Single replacements in a minibinder against a type II secretion system protein

The target is a type II secretion system protein from Campylobacterales.

Target sequence: MQIEVSPEVLLSQLGYTKSESSLKQAENIMEQTKDFNKFSKHVISLNDNLKKMNAYVALSNSSEHLKIKCDENDANEILEEFHNEVNNWADKYNVSLQKLDNKPVYYILGIKQ

Starting binder sequence: SRYNLSPEDRQRLESLMDQVEDIQDRARRQGGPIDEEIEDQIRQLARQIEAFLRSPAAQRDPEVYQALMEMLQQLLEMLQQAAQ

Every structure and binding outcome described here is computed rather than measured.

The first variant carries Glu21→Asp, in helix 1 of the binder, and its predicted affinity is much higher than the starting design's. The glutamate lies against target Lys67 and forms salt bridges with it and Lys69. Aspartate keeps the Lys67 bridge, settles against target Ser60 and Asn61, and hydrogen-bonds to both the backbone and side chain of Asn61. Binder Met71 and Gln74 now reach that asparagine too, suggesting that the shorter side chain lets the binder sit more snugly around this loop. This becomes the running best.

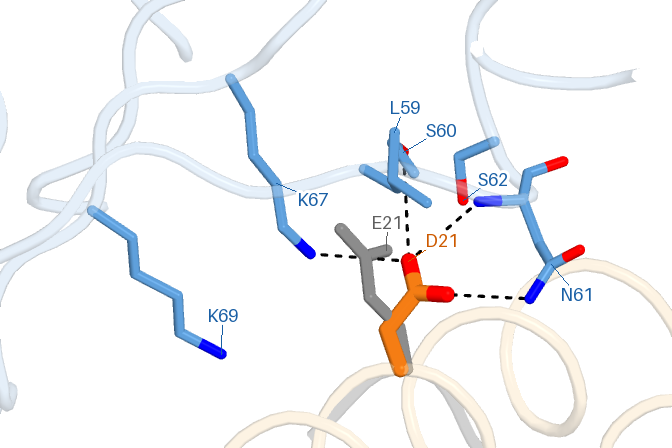
Glu21→Asp, with the old side chain in gray, the new in orange, and target Leu59, Ser60, Asn61, Ser62, Lys67 and Lys69 in blue. Each close-up shows one of several predicted models, with close polar atoms joined by dashes; the text follows the consensus of the predictions, so the two can differ.

Ala27→Leu, further along helix 1, leaves predicted affinity about the same. Neither side chain makes lasting contact with the target, and new packing between binder Gln24 and target Tyr16 brings no evident benefit. Ala27 stays.

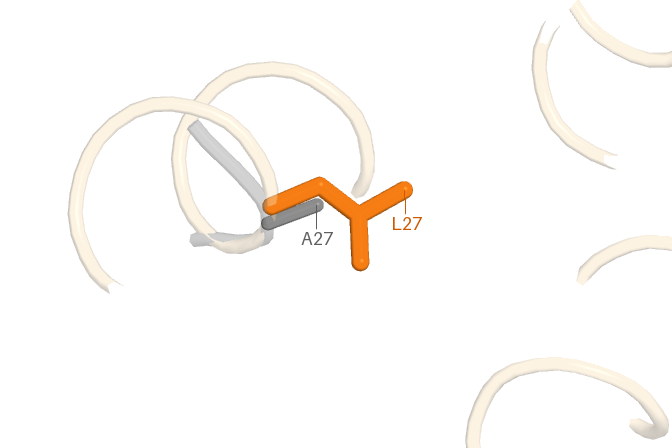
Ala27→Leu, with no target residue near enough to draw.

With Arg29→Gly in helix 1, predicted affinity is lower. The arginine rests against target Tyr56, a contact glycine cannot keep, and a new hydrogen bond from binder Arg28 to the backbone of target Val57 does not compensate. Glycine may also loosen the helix. Arg29 is retained.

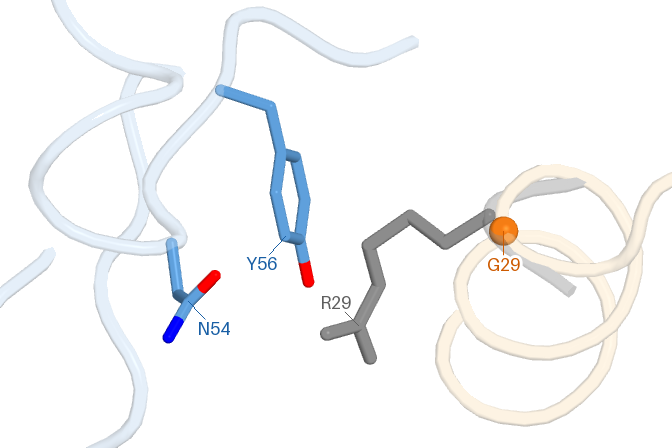
Arg29→Gly beside target Asn54 and Tyr56.

Next door, Arg28→Leu gives lower predicted affinity than the running best. Leucine still covers target Gly15 and Tyr16, but cannot make the arginine's hydrogen bonds to Tyr16 and the Leu14 backbone. Binder Asp25 also loses its hydrogen bond to target Tyr56. Although other polar contacts appear, this patch seems to need a donor as well as bulk, and the arginine stays.

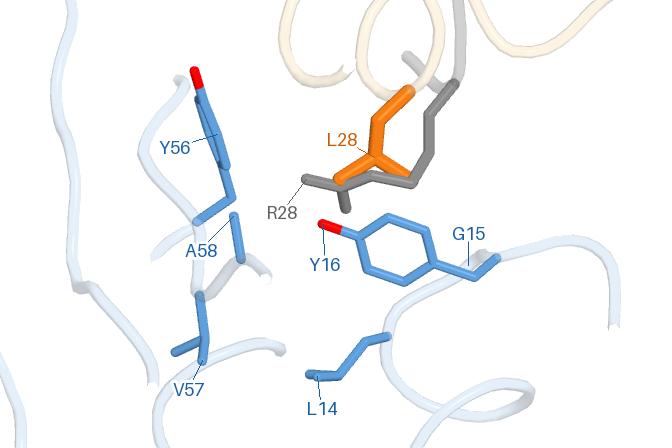
Arg28→Leu among target Leu14, Gly15, Tyr16, Tyr56, Val57 and Ala58.

In helix 4, the replacement Gln74→Met makes predicted affinity much lower. Glutamine hydrogen-bonds to target Asn61, whereas methionine lies against target Ser21 and Gln25. Binder Val20 and Gln24 pick up contacts with Asn61, but these apparently cannot stand in for the bond from helix 4. The variant is dropped.

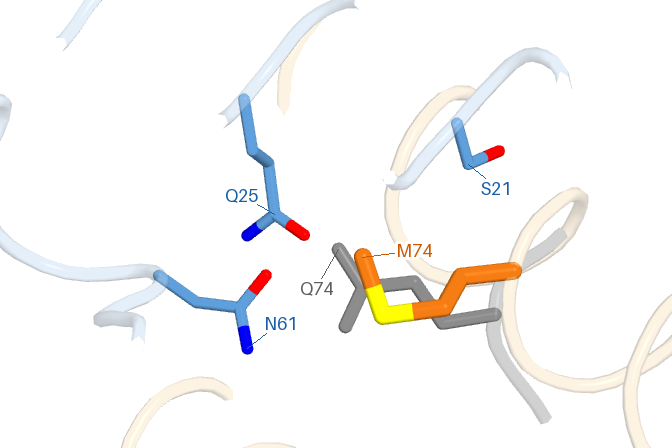
Gln74→Met with target Ser21, Gln25 and Asn61.

Predicted affinity is essentially unchanged by Asp22→Tyr in helix 1. The salt bridge to target Lys69 disappears and the tyrosine finds no stable partner, while binder Asp25 gains a bridge to target Lys67. Either the Lys69 pairing contributes little or the new one offsets its loss. The running best keeps Asp22.

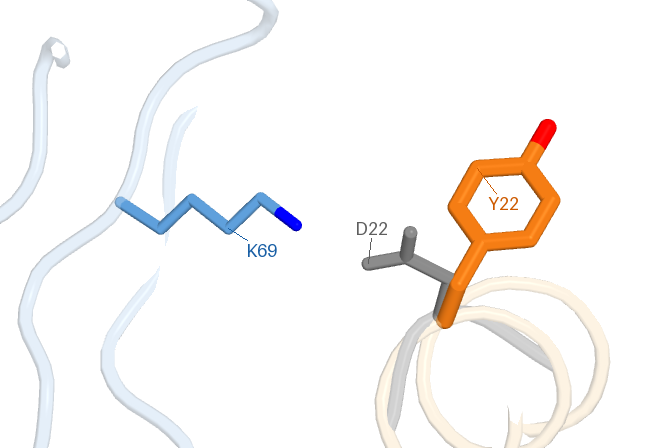
Asp22→Tyr near target Lys69.

The helix 1 variant Val20→Met has much lower predicted affinity. Both side chains only graze target Asn61, so their own contacts do not explain the drop. Elsewhere, however, binder Met71 and Gln74 both lose hold of Asn61, even as helix 1 gains hydrogen bonds to the target. Perhaps the longer side chain disturbs how the two helices meet around this residue. Val20 remains.

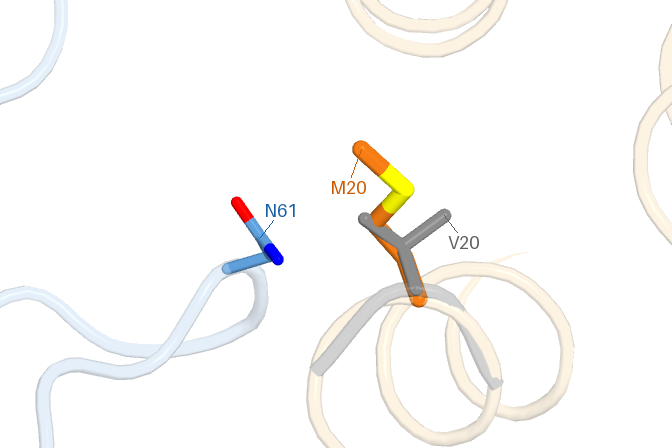
Val20→Met next to target Asn61.

For Gln74→Asn in helix 4, predicted affinity is far lower. The amide is preserved but sits one methylene closer to the backbone, and it loses the hydrogen bond to target Asn61, merely brushing Ser21 and Gln25. Together with the methionine result, this suggests that the position needs both a polar tip and enough reach. Glutamine is kept.

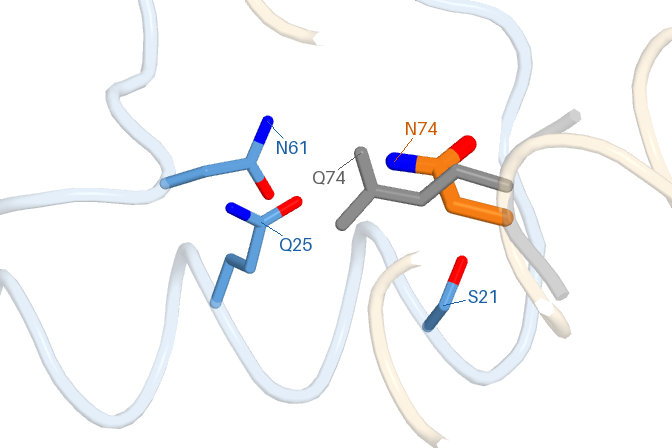
Gln74→Asn with target Ser21, Gln25 and Asn61.

One turn earlier in helix 4, Glu70→Phe yields higher predicted affinity. The glutamate has no persistent target contact, while the phenyl ring lies across target Ser21, Lys24 and Gln25. These residues are polar, but their side-chain carbons plausibly offer a surface for the ring to cover. Binder Gln74 also gains a hydrogen bond to target Gln25. Phe70 joins Asp21 in the running best.

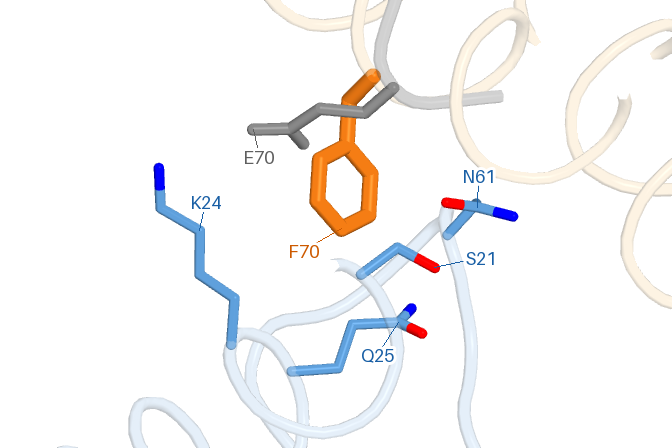
Glu70→Phe with target Ser21, Lys24, Gln25 and Asn61.

Against this running best, Glu77→Asp in helix 4 comes out lower in predicted affinity. Despite the nearby negative charge of target Glu20, the glutamate hydrogen-bonds to target Ser19 and Ser21, reaches the Ser21 backbone and packs against that residue. Aspartate keeps the side-chain bonds, but shifts its packing to Ser19 and loses the backbone bond, probably for lack of length. Binder Gln73 also loses its hydrogen bond to target Glu20. Glu77 stays.

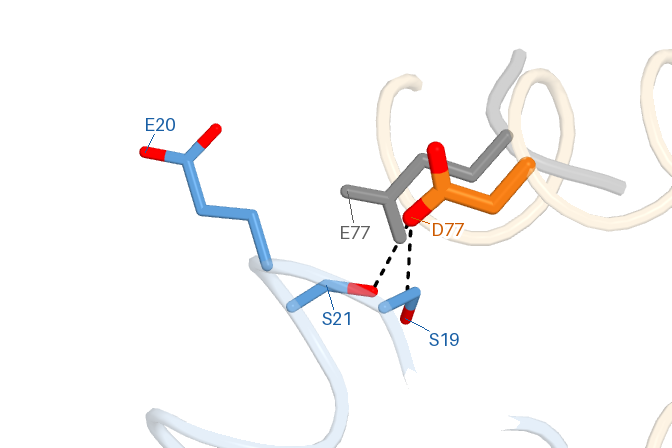
Glu77→Asp beside target Ser19, Glu20 and Ser21.

Predicted affinity is lower with Phe70→His. Of the phenylalanine's packing partners on the target, the smaller, more polar ring retains only Gln25. The bonds from binder Gln73 to target Glu20 and from binder Glu77 to the target Ser21 backbone also go. An aromatic ring alone seems insufficient, and Phe70 is retained.

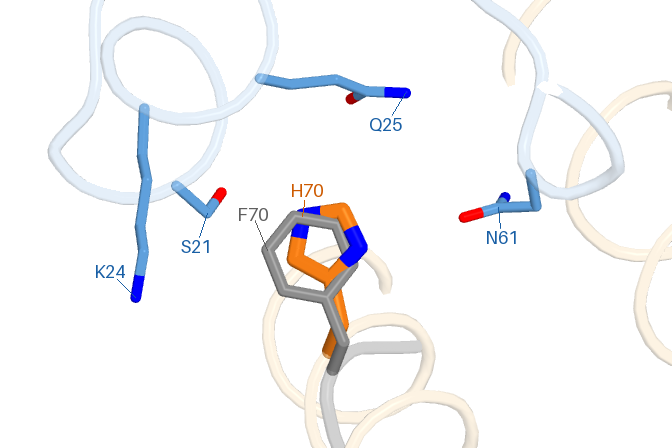
Phe70→His with target Ser21, Lys24, Gln25 and Asn61.

Gln66→Glu, also in helix 4, makes no appreciable difference to predicted affinity. Neither residue engages the target consistently, so the added charge presumably has little to act on. The replacement is not carried forward.

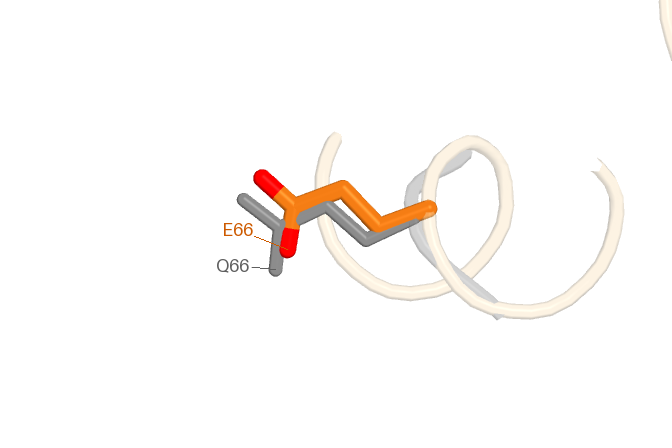
Gln66→Glu, with no target residue within drawing distance.

Back in helix 1, Met17→Phe roughly matches the running best in predicted affinity. Methionine touches target Asn61, and phenylalanine extends that packing to Ser62. Binder Asp18 gains a salt bridge to target Lys103, while binder Met71 comes away from Asn61. The gains and loss may cancel, and Met17 stays.

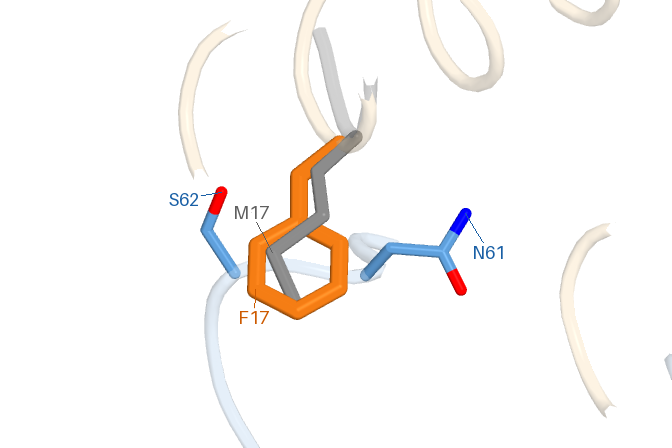
Met17→Phe beside target Asn61 and Ser62.

The Glu77→Ala variant shows lower predicted affinity. Alanine removes the like-charge pairing with target Glu20, but also this position's contacts with target Ser19 and Ser21. Binder Gln73 and Gln74 lose their hydrogen bonds to target Glu20 and Gln25, respectively. The network appears to be worth more than any repulsion costs, and the glutamate remains.

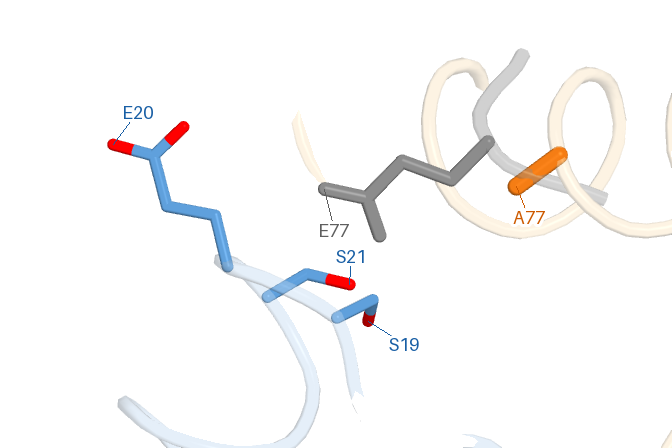
Glu77→Ala near target Ser19, Glu20 and Ser21.

With Phe70→Gln, predicted affinity is lower than the running best's. Like the original glutamate, glutamine fails to settle on the target, so the packing across Ser21, Lys24 and Gln25 is lost, along with binder Gln73's bond to target Glu20. This supports a preference for a broad hydrophobic face here. Phe70 is kept.

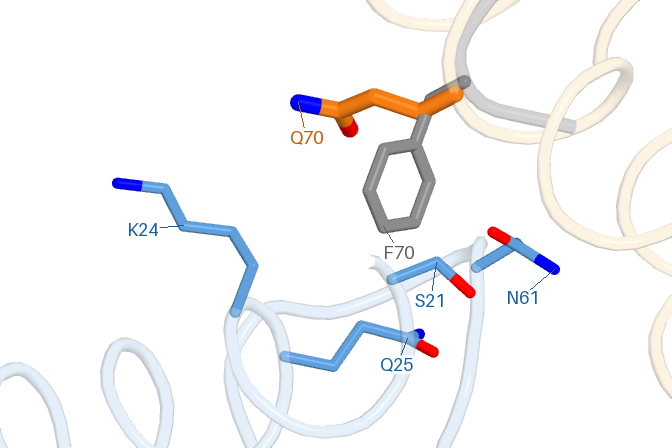
Phe70→Gln with target Ser21, Lys24, Gln25 and Asn61.

Glu77→Gln results in lower predicted affinity. Glutamine has the same reach and still hydrogen-bonds to target Ser19 and Ser21, yet it loses both the backbone bond and the packing at Ser21. Binder Gln81 also leaves target Thr17. Taken with the aspartate and alanine variants, this suggests that both length and a carboxylate matter, the charged group being a strong acceptor for a backbone NH. The running best is unchanged.

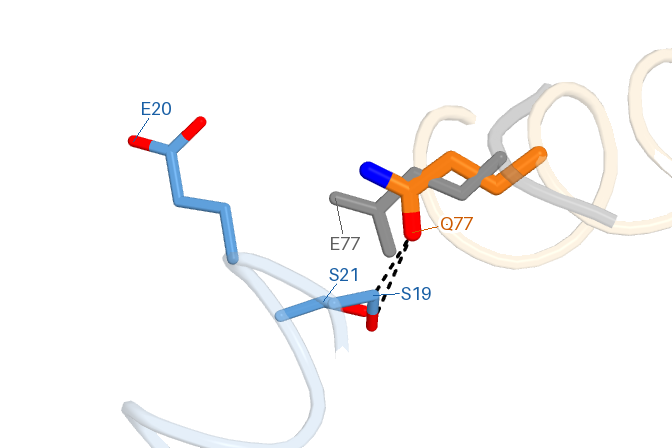
Glu77→Gln beside target Ser19, Glu20 and Ser21.

The best design overall is Glu21→Asp/Glu70→Phe, with a confidently modelled interface and much higher predicted affinity than the start.

Final binder sequence: SRYNLSPEDRQRLESLMDQVDDIQDRARRQGGPIDEEIEDQIRQLARQIEAFLRSPAAQRDPEVYQALMFMLQQLLEMLQQAAQ

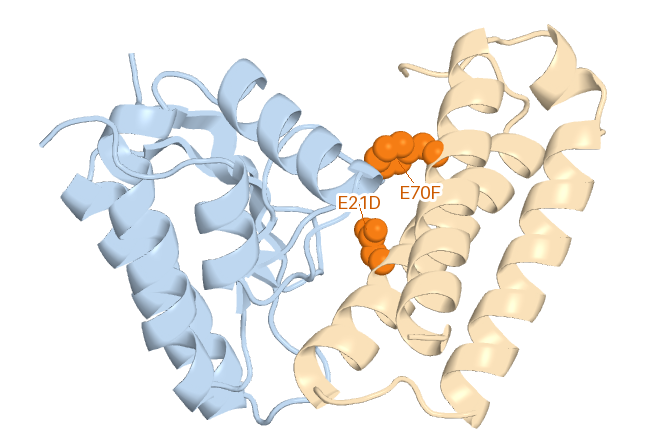
The final complex, with the target in pale blue, the binder in pale orange, and the Glu21→Asp/Glu70→Phe side chains as orange spheres.

The predictions favor a binder that holds target Asn61 from both helix 1 and helix 4. That calls for a short aspartate at binder position 21, which also pairs with target Lys67, and a glutamine at 74, long and polar enough to hydrogen-bond to Asn61. On helix 1 they also favor arginine at 28, bonding to target Leu14 and Tyr16, and at 29, lying against target Tyr56. On helix 4 they favor phenylalanine at 70, covering target Ser21, Lys24 and Gln25, and glutamate at 77, engaging target Ser19 and Ser21.

Binder positions 17, 22, 27 and 66 each tolerate the one replacement tried, without predicted gain. The changes most strongly disfavored are methionine in place of Val20 and a shorter or nonpolar side chain at 74, all of which break the bond from position 74 to target Asn61. The predictions also argue against leucine at 28, glycine at 29, polar residues at 70, and shortening or neutralizing the glutamate at 77.